# Designing a minibinder for dTDP-fucosamine acetyltransferase

The target is dTDP-fucosamine acetyltransferase from Providencia, possibly a single domain of it. The binding site spans helices, strands and loops, mixing aromatic side chains with charged ones.

Target sequence: MSVRASIESLPWESEFFHRSTAKLNFTGDNLETLLAYQINEYDIVQAKVAASETQLIDDLAGMGFSFVEGEIDFALTIGTENAYLKAGLTAEDRIVVAQVDDIPTLRQAAESVFSKSRFRAPWYRDGDSGQFYALWIEKSVLGTFDHTCLLIKDASGAILGFVSLRHLDAETARVGLLAKMPEAKGQGVGRKLMSAAFNWCVEHQKRQLNVATQISNVAALNLYSRSGAAIVSTAYWLYRGQHDSI

The starting minibinder, 72 residues long: MSKTPEEIVREFVKLMGESGKNPSQYKNAFEELLEFLKKFPDVTEEEIEEALKIFKEVVREFKAFYENFHVF

Folding the sequences together gives this model.
């Protein structure tokens, strides 16, 4: 069994996680037969593989790659009526843009609410995932990763949840982070967040909103499906960590 | 009431996104930032250099996030 790939170093991830990280690319002009010593140069080598590529998945497993997580990507069409999302907000709900003063609260929440992620043991250290998502939500408030972060607040001013959004092009946007606050009570917060994202997309003349989640996150899968989003792709993440002289 | 280099870069990145341009994938992005900076007549050469440094980091982070990070 052999895999043809190129290896691409990921300097940002390597710096942030303090582990030398690379990814495999299976398309392009520079593919070579993948050899173990090349993989062993890194603390982590990542592969994201379409779920239909079962031969490639088997070949990677034969090279010591392990399953890490499944990912499902959705697309929601904007510009048609969406009764489900229009009914998701009540008169008591307030949609506001997150401000710099919200960052400490949002960082604390983001550290805990994305508890199952591909940044998990044994490849990453305890706390790495939380720090990564805290950085992400902070940069979303600042507008330098995701371009904005919306909050849903109740009548008392308590934050129920947050959703960050980025422009992909003139007609397409993507949800970055979407979560209910850990202490939030009440029902339908995910629907409120999707309704806010939908409204933002209408306001910004988007025709499509993309959103992804992990295959293990059944609540998010149901939320996106009920919101009218269609599955666009399914993939698996596979990693190989550094091994002593295998 | 002058804006800091960081505030100017944030405004530039927001405007790029609204126009459908991705900083990490747009080869003229640095040239456009320099043109954008001309709209701020009080900006010093030191502040221009700081804005370019900040934007370089934004491009680097945006590339990592765009290519490798999806969310739940």
């Amino acid at each position: 069994m052999s895999v043809r790939a190129s290896i691409e170093s990921l300097p940002w991830e390597s710096e942030f996680f303090h582990r030398s990280t690379a990814k495999l690319n299976f398309t392009g002009d520079n593919l070579e037969t993948l050899l173990a010593y090349q993989i062993n140069e890194y603390d982590i080598v990542q592969a994201k593989v379409a779920a239909s590529e079962t031969q490639l998945i088997d070949d990677l497993a034969g090279m010591g790659f392990s399953f890490v997580e499944g990912e499902i990507d959705f697309a929601l069409t904007i510009g048609t009526e969406n009764a489900y999302l229009k009914a998701g907000l009540t008169a008591e709900d307030r949609i506001v843009v997150a401000q710099v003063d919200d960052i400490p609260t949002l960082r604390q929440a983001a550290e805990s609410v994305f508890s199952k992620s591909r940044f998990r043991a044994p490849w990453y250290r305890d706390g790495d995932s939380g720090q990564f998502y805290a950085l992400w939500i902070e940069k979303s408030v600042l507008g330098t990763f995701d371009h904005t972060c919306l909050l849903i607040k109740d009548a008392s001013g308590a934050i129920l949840g947050f959703v960050s959004l980025r422009h992909l092009d003139a007609e397409t946007a993507r949800v970055g982070l979407l979560a209910k606050m850990p202490e939030a009570k009440g029902q339908g917060v995910g629907r409120k967040l999707m309704s806010a994202a939908f409204n933002w997309c209408v306001e910004h003349q988007k025709r499509q909103l993309n959103v992804a989640t992990q295959i293990s996150n059944v609540a998010a899968l149901n939320l996106y499906s009920r919101s009218g989003a269609a599955i666009v792709s399914t993939a698996y993440w596979l990693y190989r960590g550094q091994h002593d002289s295998i | 009431m002058s804006k800091t280099p960081e505030e100017i870069v944030r405004e530039f990145v927001k405007l790029m996104g609204e126009s459908g341009k991705n900083p990490s994938q747009y080869k003229n992005a640095f040239e456009e930032l320099l043109e954008f900076l001309k709209k701020f007549p009080d900006v010093t050469e030191e502040e221009i250099e700081e804005a370019l440094k900040i934007f370089k980091e934004v491009v680097r982070e945006f590339k990592a996030f765009y290519e490798n990070f999806h969310v739940f």

All structures and binding changes here come from computation, not from laboratory measurement. Each variant is built on the running best, initially the starting design, and mutations always refer to the binder.

## G17L/F65W

Problem: Does G17L/F65W bind the target more tightly than the running best?

Solution: No, predicted binding is weaker. In helix 1, L17 trades a backbone hydrogen bond to target H167 for packing against H147. In helix 3, the larger W65 additionally reaches target L135 and K139, but binder F62 and Y66 each lose a partner.

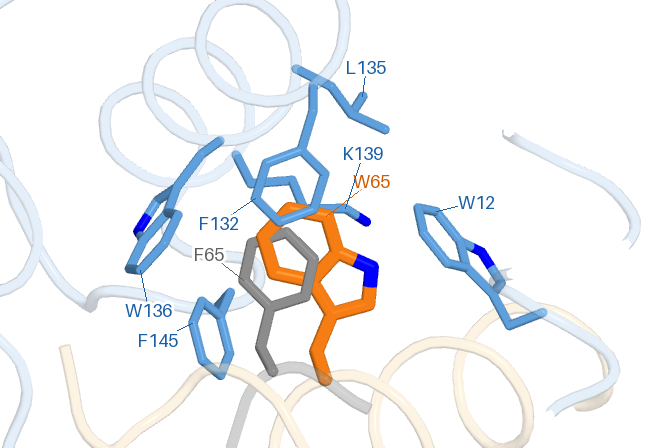
F65W, with the old side chain gray, the new one orange, and target residues including W12, W136 and F145 blue. The close-ups each come from a single predicted structure, whose polar contacts are dashed; the text goes by what most predictions agree on, which may be fewer bonds.

## R60G/N68Y

Problem: Does R60G/N68Y improve binding?

Solution: No, it is predicted to bind worse. In helix 3, R60 had rested against target W12 and formed a salt bridge with E15, while the binder's N68 backbone bonded to target R118. The variant cannot be placed reliably, so its contacts are unknown.

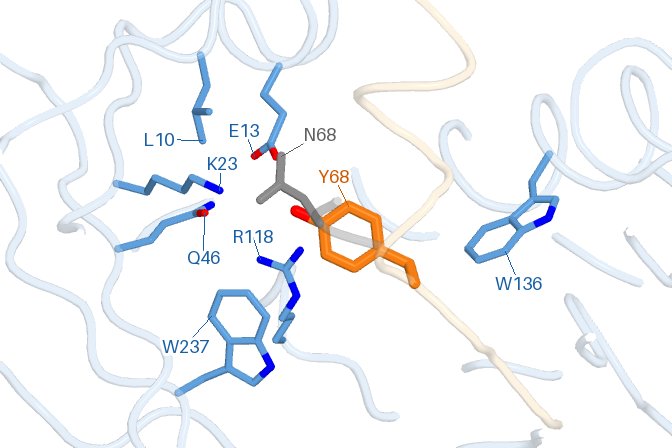
N68Y, laid onto the earlier design's pose, near target E13 and R118.

## E61D/F69E

Problem: Would E61D/F69E be a gain or a loss?

Solution: A large predicted gain, and the new running best. The shorter D61 keeps its salt bridge to target K139. The pose shifts, and position 69, in the binder's tail loop, leaves target W12, F119, F132 and W136 to pair with R166 and R174. Matching an acid to these arginines plausibly helps, though neither mutation is tested alone.

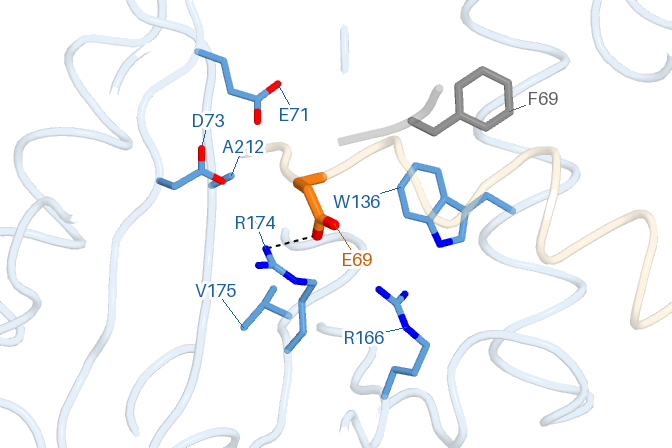
F69E near target R166 and R174, with the old binder laid onto the new pose.

## R60V/A64L/F65V/E69D

Problem: Does R60V/A64L/F65V/E69D bind more tightly than the running best?

Solution: No, modelled binding is far weaker. In a shifted pose, L64 adds contact with target F145, but V60 loses target W12 and E15, and the small V65 loses target W12, F132 and W136. Binder D69 exchanges target R166 and R174 for R118, landing near the like-charged E13.

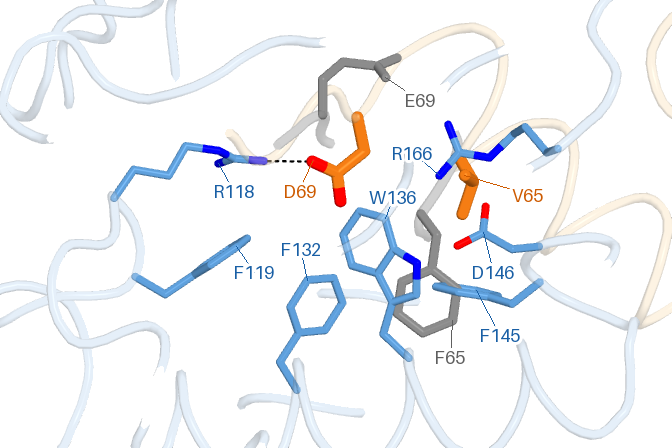
F65V and E69D with target R118, F145 and R166.

## F65L/V71N

Problem: Does F65L/V71N make a better binder?

Solution: Yes, predicted binding goes up, and both mutations carry forward. As the pose shifts, L65 gives up target W12 but keeps F132, W136 and F145 and adds K139. Where V71 only grazed target G176, the polar N71 hydrogen-bonds to target R118 and, through its backbone, Y133. Either mutation could be responsible.

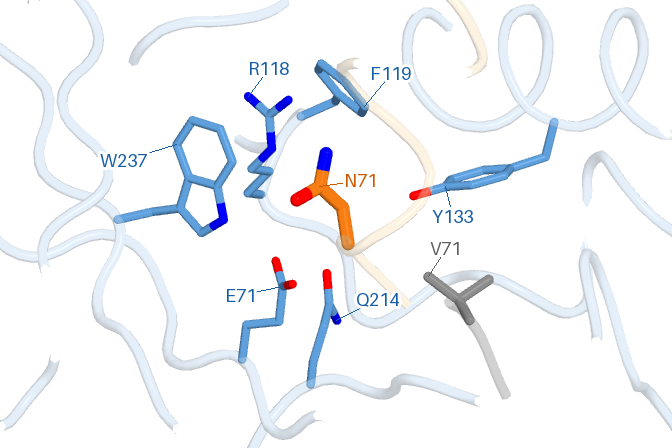
V71N near target R118 and Y133, with the old binder laid onto the new pose.

## F62A/E67N

Problem: Is F62A/E67N a gain or a loss?

Solution: A predicted loss. F62 lay against target F145 and R166, whereas alanine only brushes T144 and F145. Binder N67 removes a negative charge near target E8 and E13, but any relief seems too small to offset the missing ring.

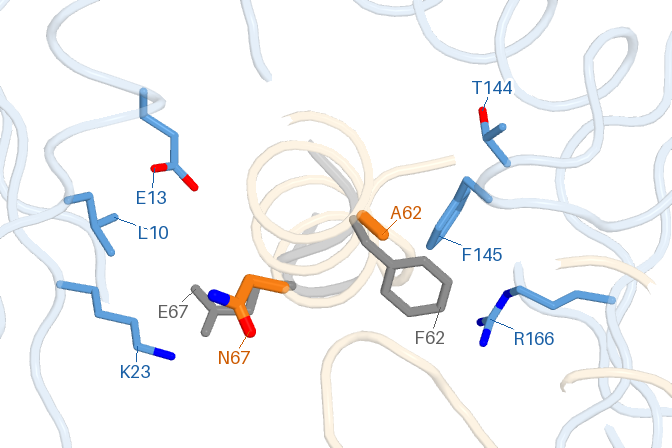
F62A and E67N with target E13, F145 and R166.

## L65S/Y66D

Problem: Does L65S/Y66D hold the target more tightly?

Solution: No, computed binding is weaker. S65 hydrogen-bonds to target R166 and R174, and D66 forms a salt bridge with target R166. However, leucine's packing against target F132, W136 and K139 disappears, suggesting that these polar bonds are a poor substitute for covering a hydrophobic surface.

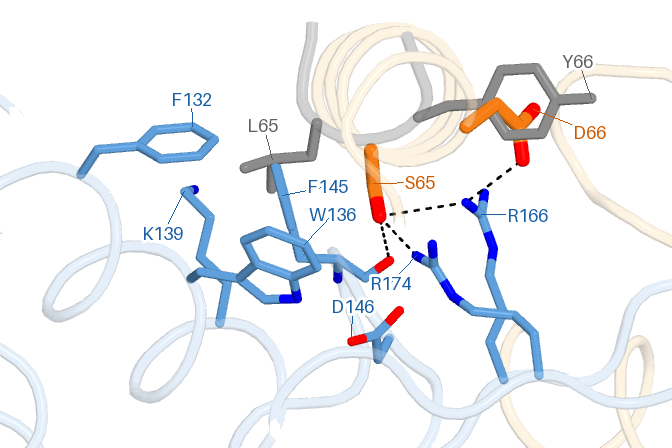
L65S and Y66D with target F132, W136 and R166.

## V58Y/F62K

Problem: Does V58Y/F62K help binding?

Solution: No, the prediction is far worse. V58 had touched target T144, and F62 target F145 and R166. A lysine near that arginine might be repelled, but without a dependable pose for the variant this remains a guess.

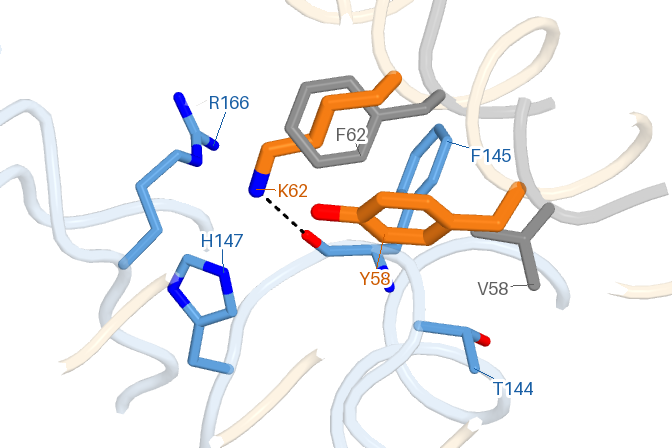
F62K and V58Y with target T144, F145 and R166.

## E69L/N71I

Problem: Would E69L/N71I strengthen or weaken binding?

Solution: It is predicted to weaken it. L69 cannot form the salt bridges to target R166 and R174 and finds no lasting partner. I71 loses the hydrogen bonds to target R118 and Y133. These hydrophobic replacements gain almost no packing in return.

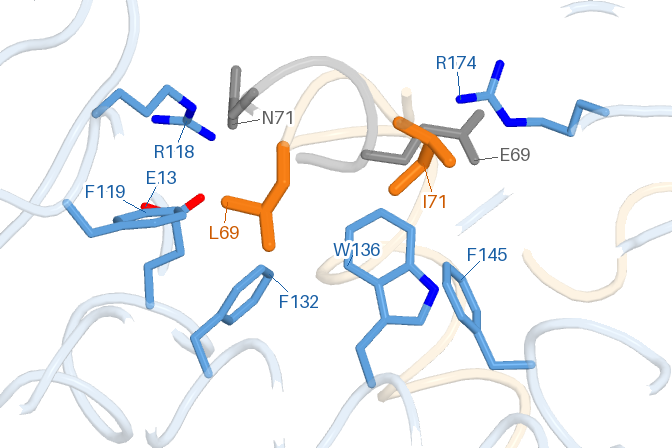
N71I and E69L near target R118 and R174, with the old binder laid onto the new pose.

## G17A/R60Y

Problem: Does G17A/R60Y bind more tightly than the running best?

Solution: No, predicted binding is much weaker. A17 touches target H147 and H167 but loses glycine's backbone bond with target D169. Y60 stays on target W12, although the salt bridge to E15 becomes a hydrogen bond. Binder R10 and V13 also lose contacts, so helix 1 may sit less well.

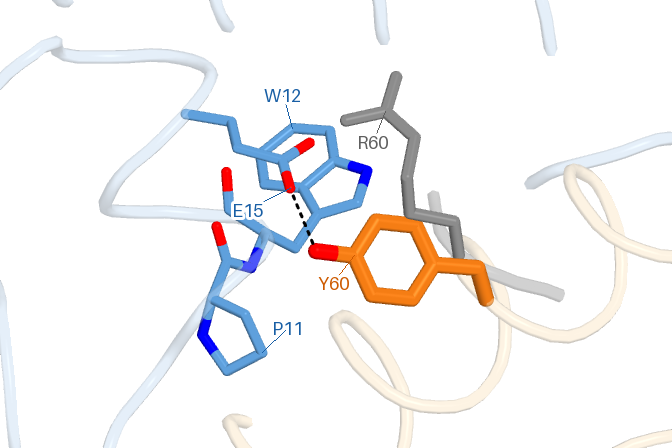
R60Y with target P11, W12 and E15.

## K14H/A64L

Problem: Does K14H/A64L improve binding?

Solution: No, predicted binding stays about the same, and the running best stands. H14 adds hydrogen bonds to the target backbone at G143 and H147, while L64 reaches beyond target W12 to E13, F16 and F132. Contacts lost by binder R10 and V13 may cancel these additions.

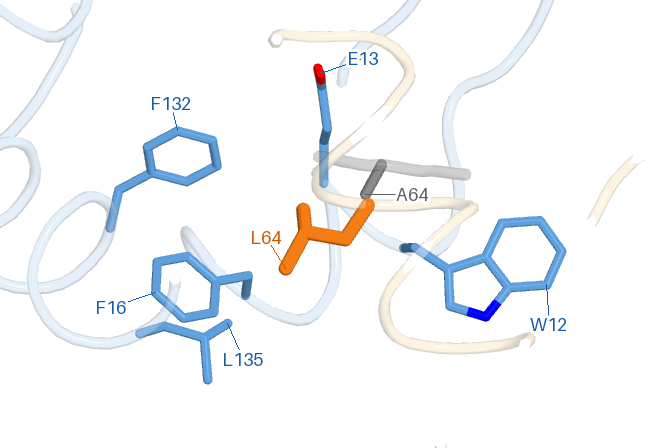
A64L with target W12, F16 and F132.

## A64I/E67W/E69P/H70D

Problem: Would A64I/E67W/E69P/H70D be a gain or a loss?

Solution: A large predicted loss. The binder adopts a different pose, with I64 reaching target F145 and W67 lying against target Q214 and W237. P69 gives up the salt bridges to target R166 and R174, and D70 leaves target E71, D73 and R174 for T213 and Y224. No single mutation can be blamed.

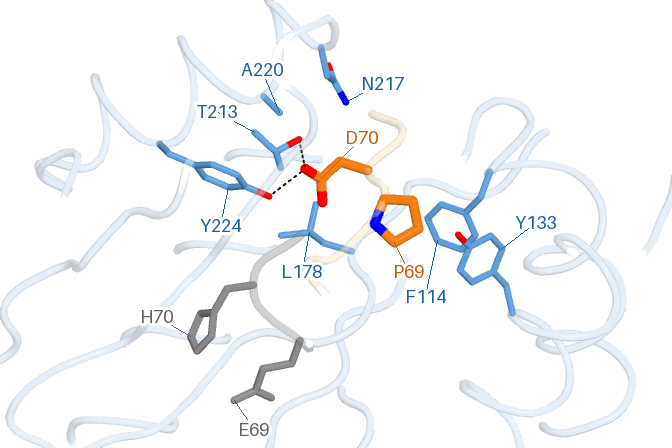
H70D and E69P near target F114 and Y224, with the old binder laid onto the new pose.

## E18L/L37M/E67D/F72Q

Problem: Does E18L/L37M/E67D/F72Q bind more tightly than the running best?

Solution: Yes, it is predicted to bind more tightly, and all four mutations are kept. Q72 retains packing against target F114 and L177, while its amide bonds to the target backbone at L178 and A212. The shorter D67 no longer sits near target E8 and E13, possibly easing repulsion. L18 preserves the contacts with target H167 and A170, and M37, in helix 2, makes no consistent contact. Their contributions cannot be separated.

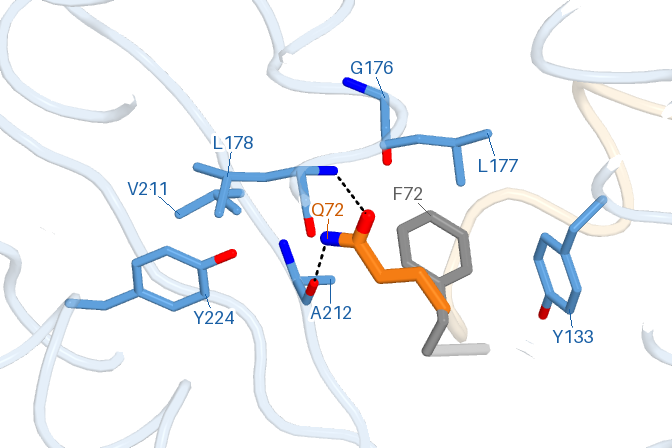
F72Q with target L177, L178 and A212.

## R10L/D61H

Problem: Does R10L/D61H make a better binder?

Solution: No, it is expected to bind far worse. Leucine cannot reproduce R10's hydrogen bonds to the target backbone at V141 and L142, and histidine removes the acid paired with target K139. Either loss could matter, but the variant has no trustworthy pose to inspect.

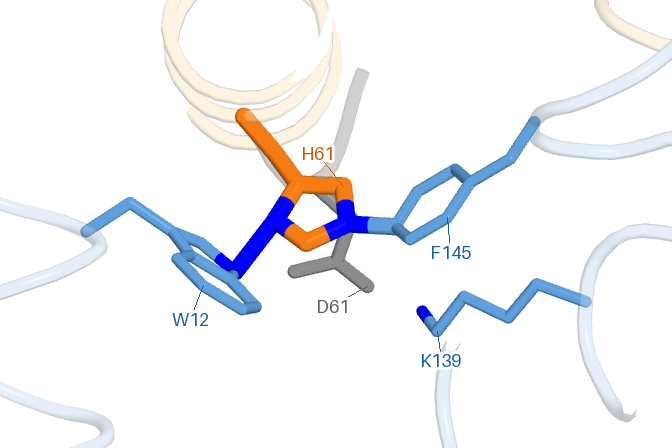
D61H with target W12, K139 and F145.

## K14R/L18M/E69I/N71Q

Problem: Is K14R/L18M/E69I/N71Q a gain or a loss?

Solution: A large computed loss. M18 keeps leucine's contacts, but R14 only skims target H147 and H167. I69 settles against target W136 and F145 without the arginine salt bridges, and the longer Q71 leaves target R118 and Y133 for W237. Lost polar anchoring in the tail is a likely contributor.

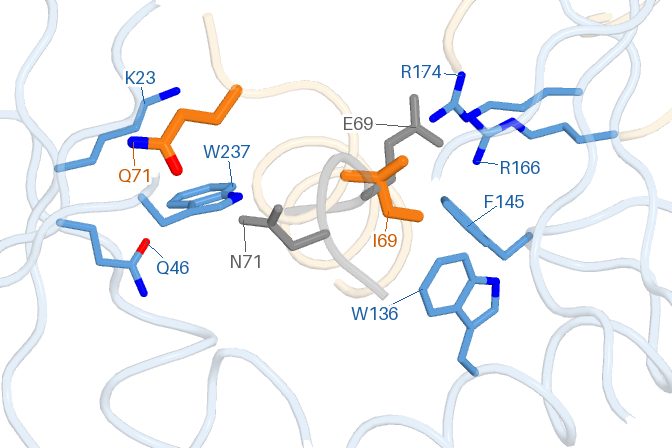
N71Q and E69I near target W136 and W237, with the old binder laid onto the new pose.

## F62L/N71W

Problem: Does F62L/N71W hold the target more tightly?

Solution: No, modelled binding is far weaker. L62 keeps target F145 but loses R166. In a different pose, W71 lies against target K23, Q46, K48 and W237, perhaps because its bulky ring does not suit asparagine's place by target R118 and Y133.

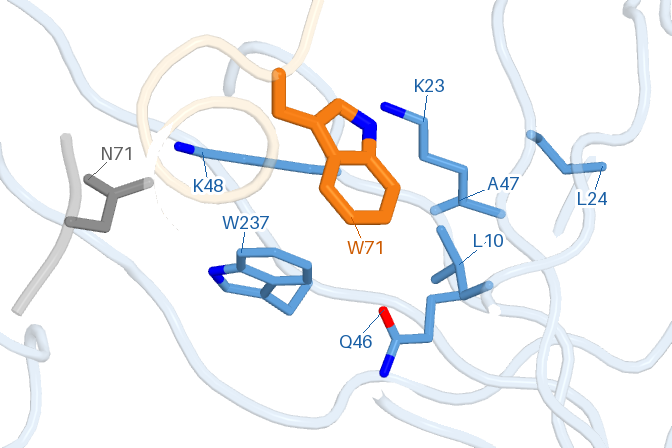
N71W near target K48 and W237, with the old binder laid onto the new pose.

## L18E/A64Y/N71I/Q72H

Problem: Does L18E/A64Y/N71I/Q72H help binding?

Solution: No, predicted binding falls sharply. E18 keeps the existing contacts, and Y64 spreads from target W12 onto F16 and F132. However, I71 abandons target R118 and Y133, and H72 swaps a bond to target L178 for one to Y224. The tail changes may outweigh the added packing.

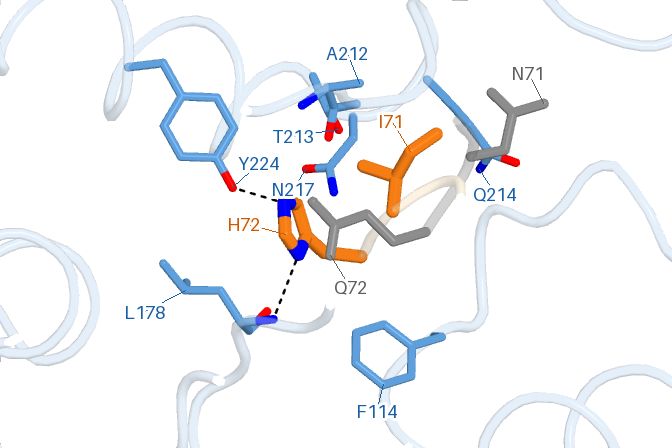
Q72H and N71I with target A212, Q214 and Y224.

## L18E/D61F/F62I/N68R

Problem: Would L18E/D61F/F62I/N68R be a gain or a loss?

Solution: A large predicted loss. The pose shifts, E18 loses its backbone bond with target A170, F61 lacks the salt bridge to target K139, and I62 loses target R166. Neutral N68 had hydrogen-bonded to both target E13 and R118; arginine pairs with the first but brings a like charge near the second.

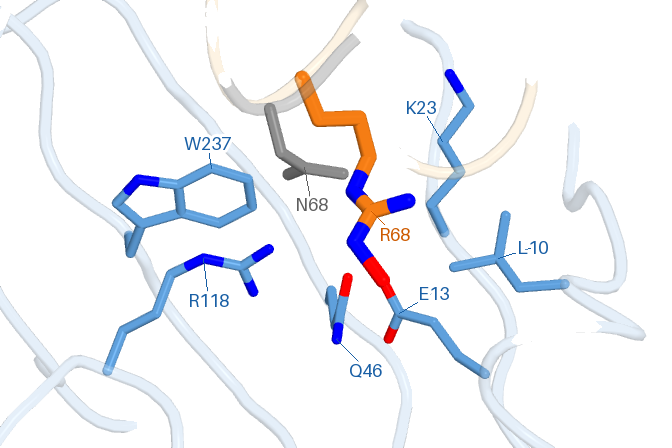
N68R near target E13 and R118, with the old binder laid onto the new pose.

## The final design and what the target favors

The overall best design carries E18L/L37M/E61D/F65L/E67D/F69E/V71N/F72Q. It is predicted to bind far better than the start, with a confidently modelled interface.

Final sequence: MSKTPEEIVREFVKLMGLSGKNPSQYKNAFEELLEFMKKFPDVTEEEIEEALKIFKEVVRDFKALYDNEHNQ

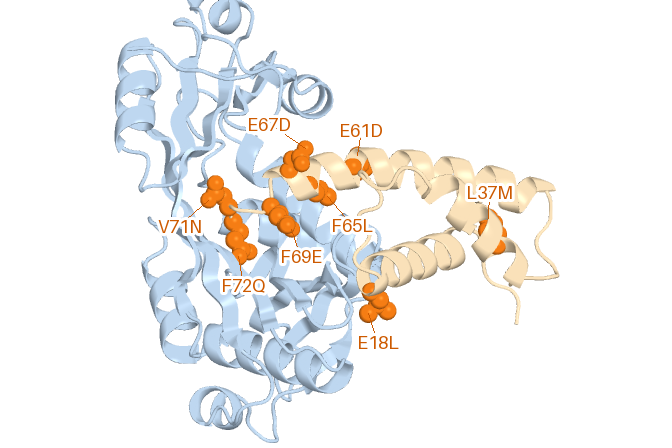
The final complex, with the target pale blue, the binder pale orange and mutated side chains as orange spheres.

Because mutations come in groups, preferences at single positions are inferences. In helix 3, the predictions favor an acid at 61 beside target K139, phenylalanine at 62 against target F145 and R166, and leucine at 65 on target F132, W136 and F145. They also favor keeping R60 by target W12, and a neutral amide at 68 between target E13 and R118. In helix 1, they favor R10 and G17, which both bond to the target's backbone.

In the tail, the predictions favor polar side chains: glutamate at 69 for target R166 and R174, histidine at 70 for target E71 and D73, asparagine at 71 for target R118, and glutamine at 72 for the target backbone at L178 and A212.

They argue against hydrophobic replacements at binder positions 69 and 71, small residues at 62 and 65, and removing the acid at 61. Extra bulk at 64 adds contacts, but no variant carrying it improves predicted binding.